# Reading the interface between a minibinder and a Thermoprotei protein

The starting design was a 66-residue helical minibinder set against a nucleotidyltransferase domain-containing protein from Thermoprotei. Every structure and every effect on binding described here was computed, not measured.

Target sequence: MAREGFIDFLYHKYLARKRCLESIMTHIGKIKEICVSADSTCRTMLFGSYVRGKMRPDSDIDVLLVTELARDPWMRAKLYKKIFEDPGFEYIFQVHIVTPEEYEKWYKKFIDVYVEV

Starting binder: QKFNLSREEFRSIIFAQNYSFIKMLLKEDPEGGEELLKKFMEIMEAIEEGASQEEVQRMMEDAFNN

A model of the two together, with the target as the first chain:
Amino acid sequence: MAREGFIDFLYHKYLARKRCLESIMTHIGKIKEICVSADSTCRTMLFGSYVRGKMRPDSDIDVLLVTELARDPWMRAKLYKKIFEDPGFEYIFQVHIVTPEEYEKWYKKFIDVYVEV
Amino acid sequence: QKFNLSREEFRSIIFAQNYSFIKMLLKEDPEGGEELLKKFMEIMEAIEEGASQEEVQRMMEDAFNN
């Protein structure tokens, strides 16, 4: 990547991230809708620095989707692909797609504060 | 509803998802995170070598349910 192209890439990444943050709750609602449309029992939770009010300018927003569909790794990947079809989401969101069992075993102990969406 | 997903897209997404989780685990439980990272690299190699969807599912269940 040429020097000017790299600076231009960073600037466009910054702009995409800024626009996404300005409408964050709308975008979180879109993520929930995608999951709930595939599994009506899907739970959508926010956690991490965003929820704790400690978000830095370069922090990702952590979103957890708990769904039985994640038991099939191909379905897990398909949901991920659908979510990240929206431009700019990849610069903002860290999306975790897990089964209820994986949530209970692994994530629940790392998530002390969360917001259910 | 089903979505089309190429094998290359599957590989990239599984890497991104699991790597994100393992990074978080390494901060909170370094020994557990290192063990899981090793199993994750085995899963990624199996996917690269053409492992079936069923085999990948079994490997993931084994890795994350231990």

The binder's first helix ran across the target, with F10, I13 and I14 on the surface formed by P73, W74, A77 and Y80. Further along, binder Q17 hydrogen-bonded to the backbone of target V95, while F21, M24 and L25 covered the aromatic patch of W106, Y107 and F110. The N-terminal loop and third helix added flanking contacts. Below, residues numbered above 66 are always the target's.

Each mutant was made from the template, meaning the best design so far, and compared with it.

## 1. F21W

F21W was predicted to leave the binder holding the target less tightly. Tryptophan lay against target W106 and Y107 just as phenylalanine had, so the larger ring found no new partner and may have fitted this patch less comfortably.

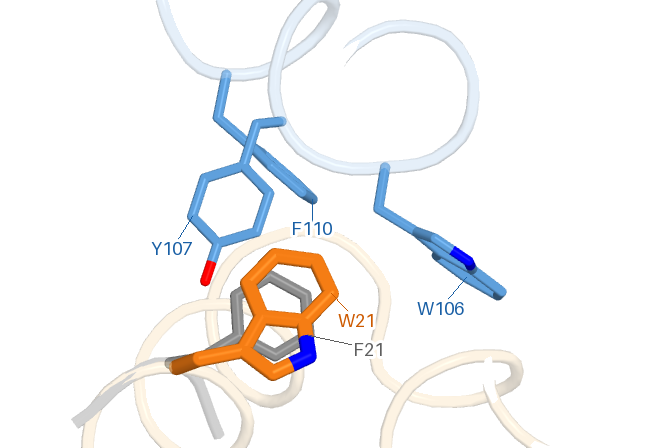
F21W beside W106, Y107 and F110, with the old side chain gray, the new one orange and target residues blue. Only one of the repeated predictions is pictured each time, with dashes for its possible hydrogen bonds; the text counts only contacts that most of the models share.

## 2. Q53W

Had Q53W been adopted, the expected hold on the target would have been weaker. Both side chains, on the third helix, met target W74, but the mutant lost the hydrogen bond from binder Q17 to V95. The added bulk may have shifted the binder's seating.

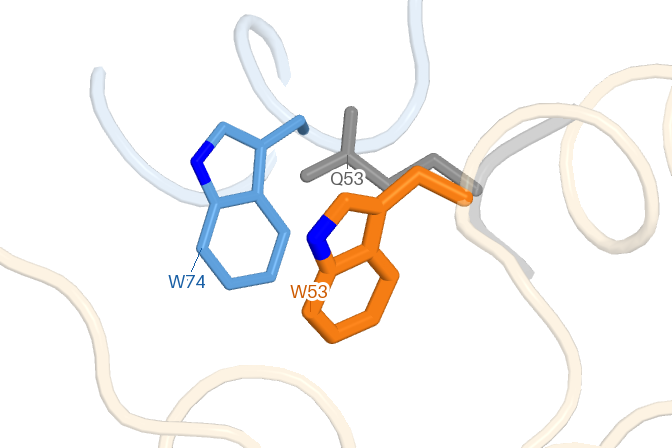
Q53W with target W74.

## 3. R7K

The R7K variant was computed to bind about as tightly as the template, which was retained. Both residues only grazed target W74 from the first helix, and the swap preserved a long, positively charged side chain.

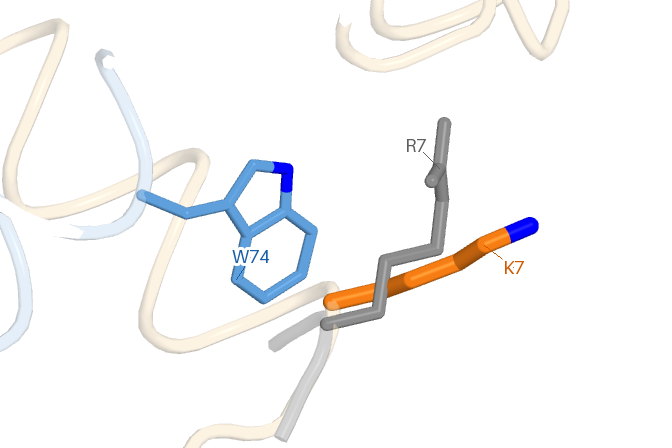
R7K with target W74.

## 4. N66D

N66D left the predicted affinity much the same and was not kept. The terminal residue went from brushing target K105 to forming a backbone hydrogen bond with it, which apparently counted for little at a chain end.

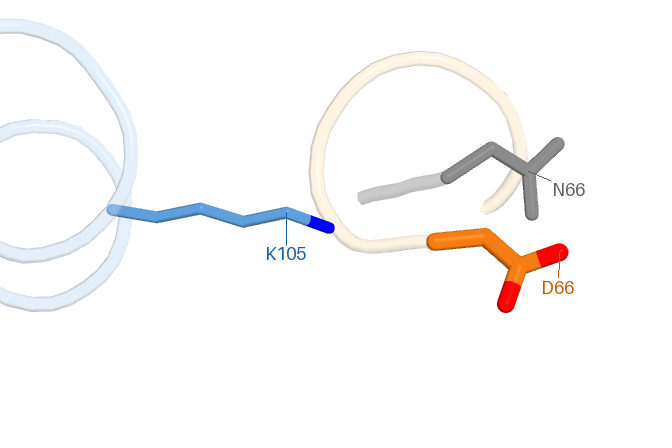
N66D with target K105.

## 5. F10L

With F10L, the modelled grip weakened. Phenylalanine had spanned target P73, W74 and A77, whereas leucine reached only W74, probably covering this nonpolar surface less well. Binder N4 also lost its backbone hydrogen bond to K81, though F64 gained contact with E102.

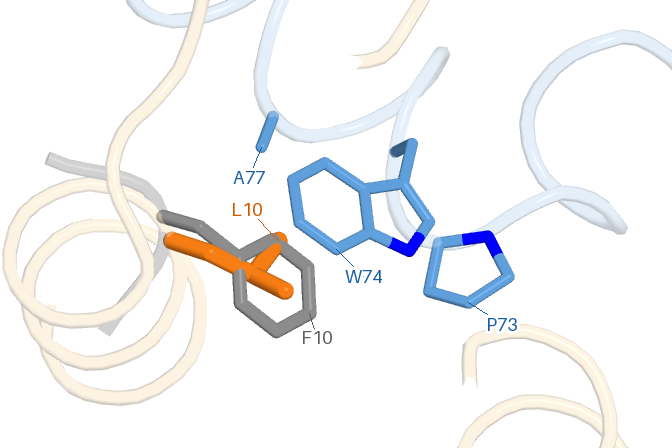
F10L with target P73, W74 and A77.

## 6. S20D and Q53L

The S20D, Q53L variant was predicted to bind less tightly than the template. Aspartate kept serine's hydrogen bond to target Q94 but fitted against it less closely, while leucine still touched W74. Either mutation could have been responsible.

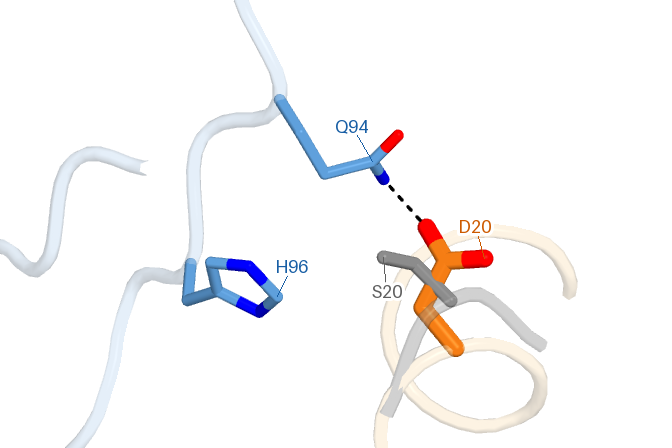
S20D with target Q94 and H96.

## 7. I13F

I13F left the binder with a weaker predicted hold. The ring met the same target residues as isoleucine: A77, Y80 and K81. Binder Q17 gained contact with H96, and L36 with W106, but Q17 lost its hydrogen bond to V95. Extra bulk may have disturbed that bond one helical turn away.

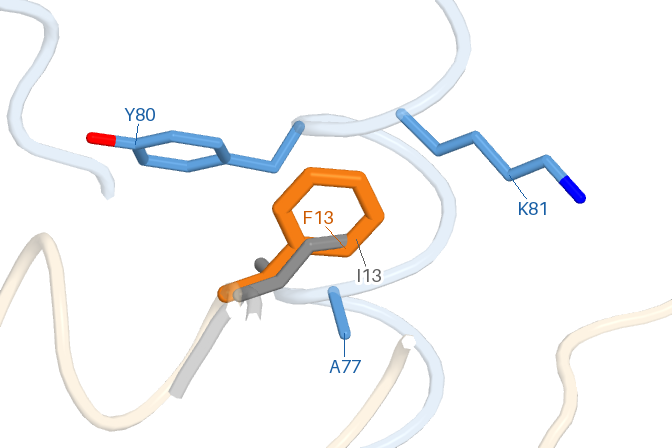
I13F with target A77, Y80 and K81.

## 8. F3Y and I13V

Adopting F3Y and I13V would have loosened the computed binding. In the N-terminal loop, F3 had rested on target K78 and K82, but tyrosine merely skimmed K78. The shorter valine kept A77 and Y80 but no longer reached K81. Both lost coverage, so neither could be singled out.

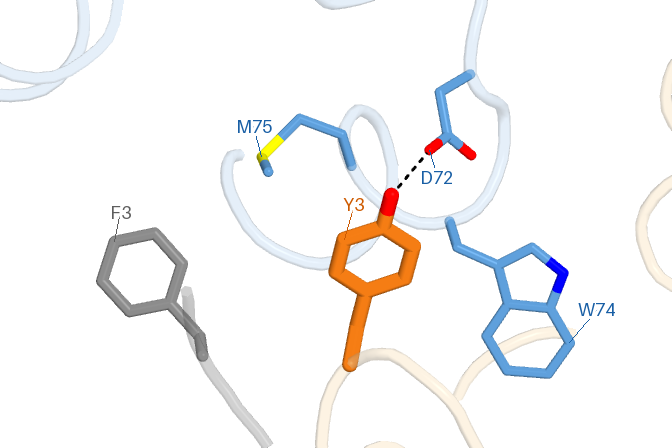
F3Y with target D72, W74 and M75, the old binder overlaid on the new pose.

## 9. F3E and S20G

The F3E, S20G variant was expected to bind about as well as the template and was set aside. Glutamate lay against target W74 instead of K78 and K82, and glycine gave up the contact with Q94. Neither original side chain seemed essential, although opposing effects could have cancelled.

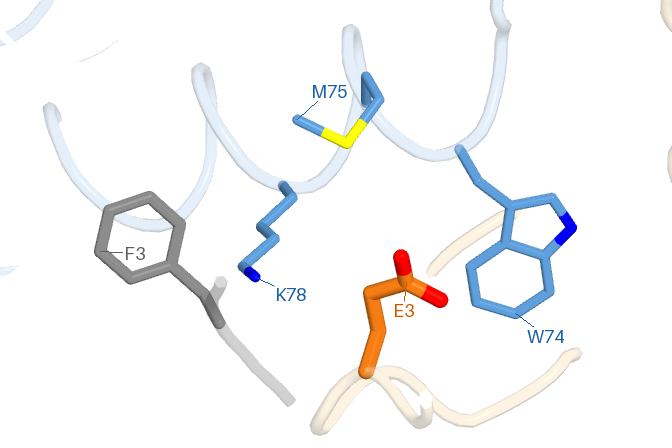
F3E with target W74, M75 and K78, the old binder overlaid on the new pose.

## 10. R7Y and E9W

R7Y with E9W left predicted binding far weaker. The binder could not be placed reliably, so its new contacts were unknown. Two charged residues had become bulky aromatics, and tryptophan could not reproduce E9's salt bridge to target K81, one plausible contributor.

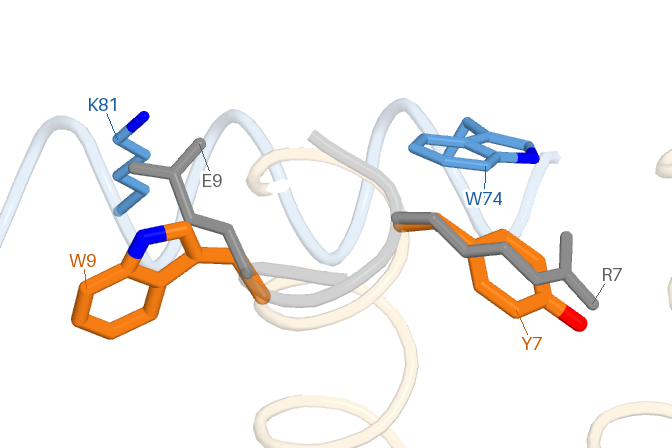
E9W and R7Y with target W74 and K81.

## 11. F10M and N65Y

Had F10M and N65Y been adopted, the modelled hold would have been far weaker. In the template, F10 covered target P73, W74 and A77, and N65 made a backbone hydrogen bond to K105. The mutant gave no trustworthy arrangement to compare with these.

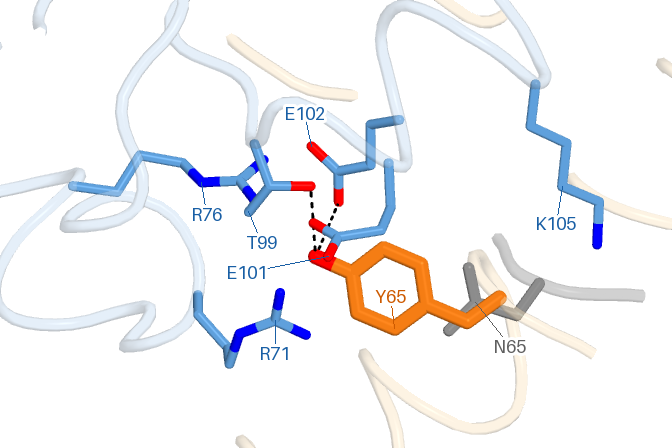
N65Y with target R71, R76, T99, E101, E102 and K105.

## 12. F10M

The variant carrying F10M alone was predicted to bind less tightly than the template, again with uncertain placement. Flexible methionine may have been a poor substitute for the ring against target P73, W74 and A77. The drop was smaller than in mutant 11, suggesting that N65Y had added harm there.

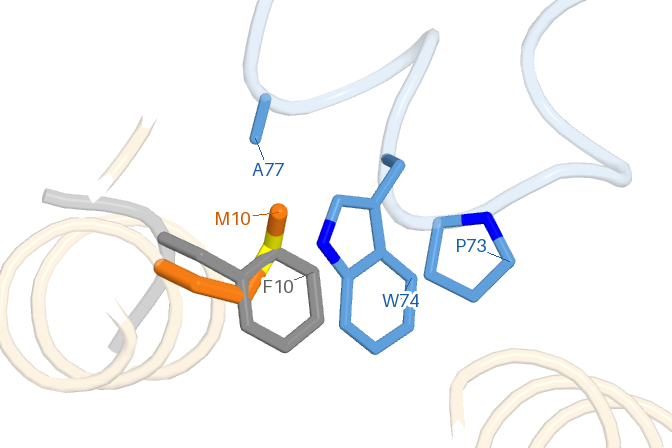
F10M with target P73, W74 and A77.

## 13. Q17R and S20A

Q17R with S20A lowered the predicted affinity. Arginine kept target Y80, reached F84 and hydrogen-bonded to Q94, but gave up I97 and the bond to the V95 backbone. Alanine scarcely met Q94, and binder F3 left K78. Since mutant 9 tolerated losing serine, Q17R was the likelier cause, though it was not tested alone.

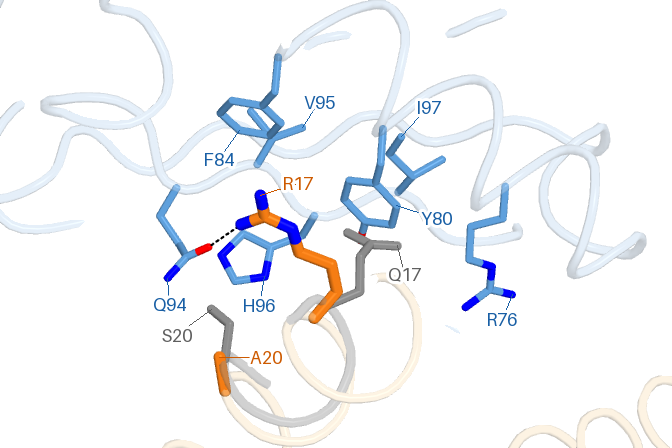
Q17R and S20A with target R76, Y80, F84, Q94, V95, H96 and I97.

## 14. F10V and A16K

With F10V and A16K, the target was expected to be held more tightly, and this mutant became the template. Valine kept target W74 and A77 but let go of P73, while lysine, like alanine, only brushed Y80.

Elsewhere, binder F21 gained contact with F110, Q53 with D72, and V56 with W74. The N4–K81 and S20–Q94 hydrogen bonds and the L5–W74 contact disappeared. Compact, branched valine may have allowed a reseating that leucine and methionine did not, but its effect could not be separated from that of A16K.

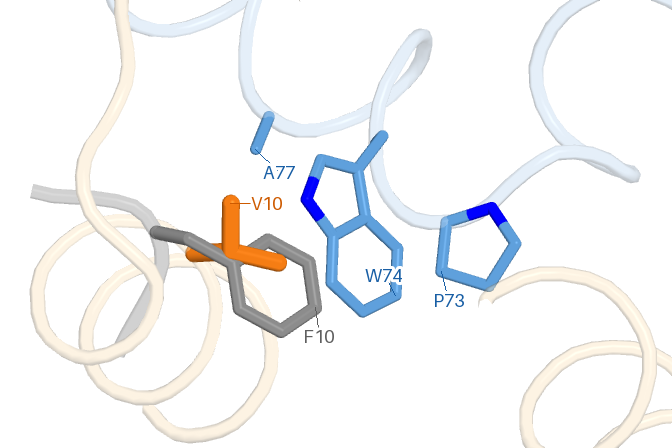
F10V with target P73, W74 and A77.

## 15. R7L

The R7L variant was computed to bind far less tightly than the new template. Leucine grazed target W74 as arginine had, so local contacts did not explain the drop. Among several shifts, binder I14 lost P73, Q53 lost D72, and Q17 traded Y80 for R76. Given that lysine had been tolerated, a long, positive side chain may have helped maintain the binder's shape or seating.

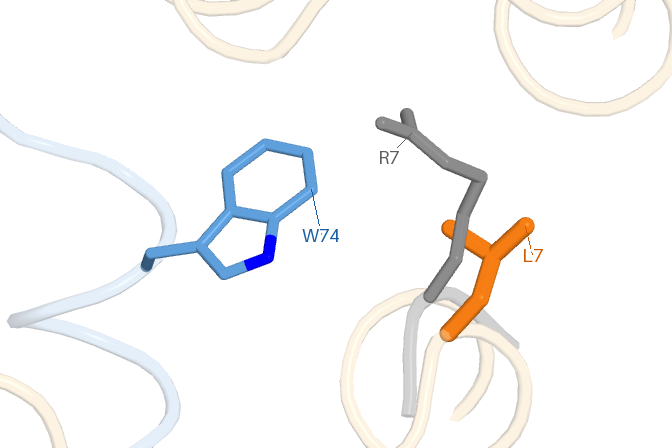
R7L with target W74.

## 16. L5I

L5I left the binder with a tighter predicted hold and was carried forward. Both isomers lay against target A77, K78 and K81, but backbone hydrogen bonds from binder N4 to K81 and N65 to K105 returned. Branching nearer the backbone may have steadied the N-terminal loop.

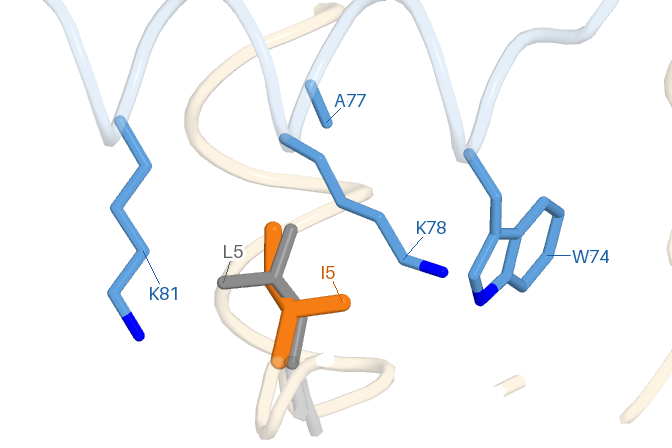
L5I with target W74, A77, K78 and K81.

## 17. Q1P and R7D

Adopting Q1P and R7D would have weakened the modelled binding greatly. Proline lost glutamine's faint contact with target K78. R7 rested against W74 in this template, whereas aspartate hardly reached it. The result fitted a preference for positive charge at position 7, though Q1P may have contributed.

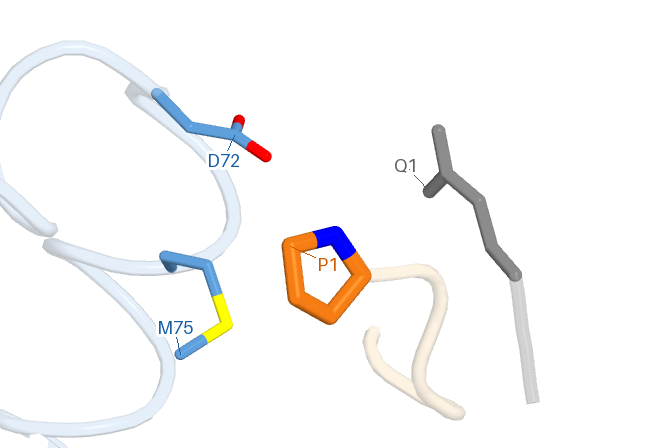
Q1P with target D72 and M75, the old binder overlaid on the new pose.

## 18. Q57L

The Q57L variant was predicted to bind less tightly than the template. From the third helix, leucine kept target R71 and P73 and added D72. A purely nonpolar side chain may have suited these charged neighbours less well than glutamine's amide.

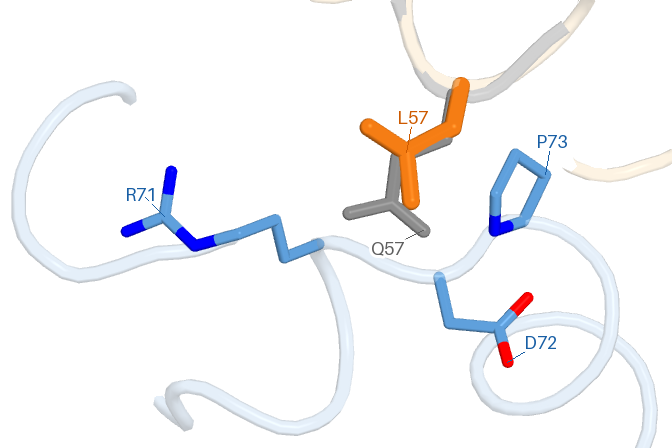
Q57L with target R71, D72 and P73.

## 19. M44D

M44D strengthened the predicted binding and was kept. Neither residue, on the second helix, made lasting contact with the target, so the effect was presumably indirect. Binder Q17 gained the hydrogen bond to the V95 backbone and M24 met Y107, while the Q17–I97 side-chain contact and an E61–R71 salt bridge were lost.

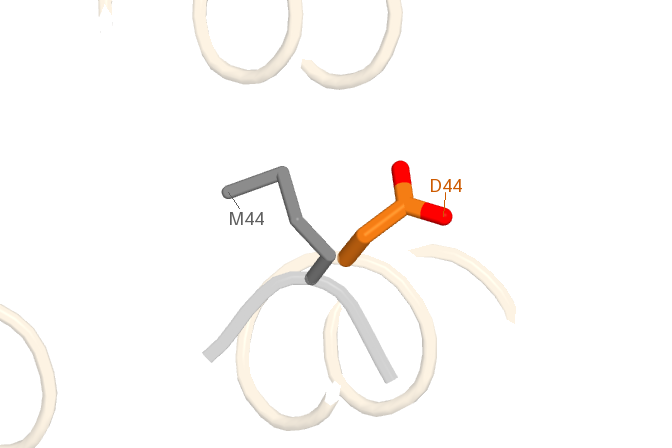
M44D, with no target residue near enough to be drawn.

## The final design and what the target favored

Mutant 19 was the best design overall, carrying L5I, F10V, A16K and M44D. It was predicted to bind far better than the starting design, with a confidently modelled interface.

Final binder: QKFNISREEVRSIIFKQNYSFIKMLLKEDPEGGEELLKKFMEIDEAIEEGASQEEVQRMMEDAFNN

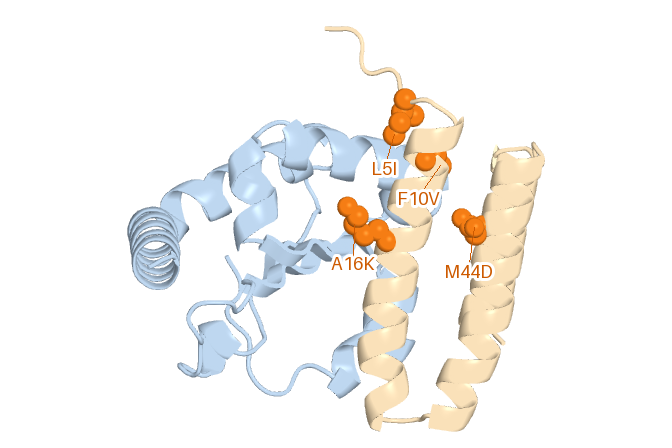
The final complex, with the target pale blue, the binder pale orange and side chains that differ from the start as orange spheres.

The predictions favored moderately sized nonpolar side chains along the target surface from P73 to K81: binder I5, V10 (introduced alongside K16), I13 and I14, supported by V56 and M60. On the aromatic patch of W106, Y107 and F110, they favored F21, with M24, L25 and F64 nearby.

Between these patches, the best design kept Q17 hydrogen-bonded to the backbone of target V95 and I97. At the edges, the predictions favored arginine or lysine at position 7 and glutamine at 53 and 57, with E9 paired to target K81. Positions 3, 20 and 66 appeared more forgiving, and aspartate was preferred to methionine at 44, away from the interface.

The changes to avoid, by these predictions, were larger aromatics at 13, 21 or 53, leucine or methionine at 10, leucine at 57, and loss of the positive side chain at 7.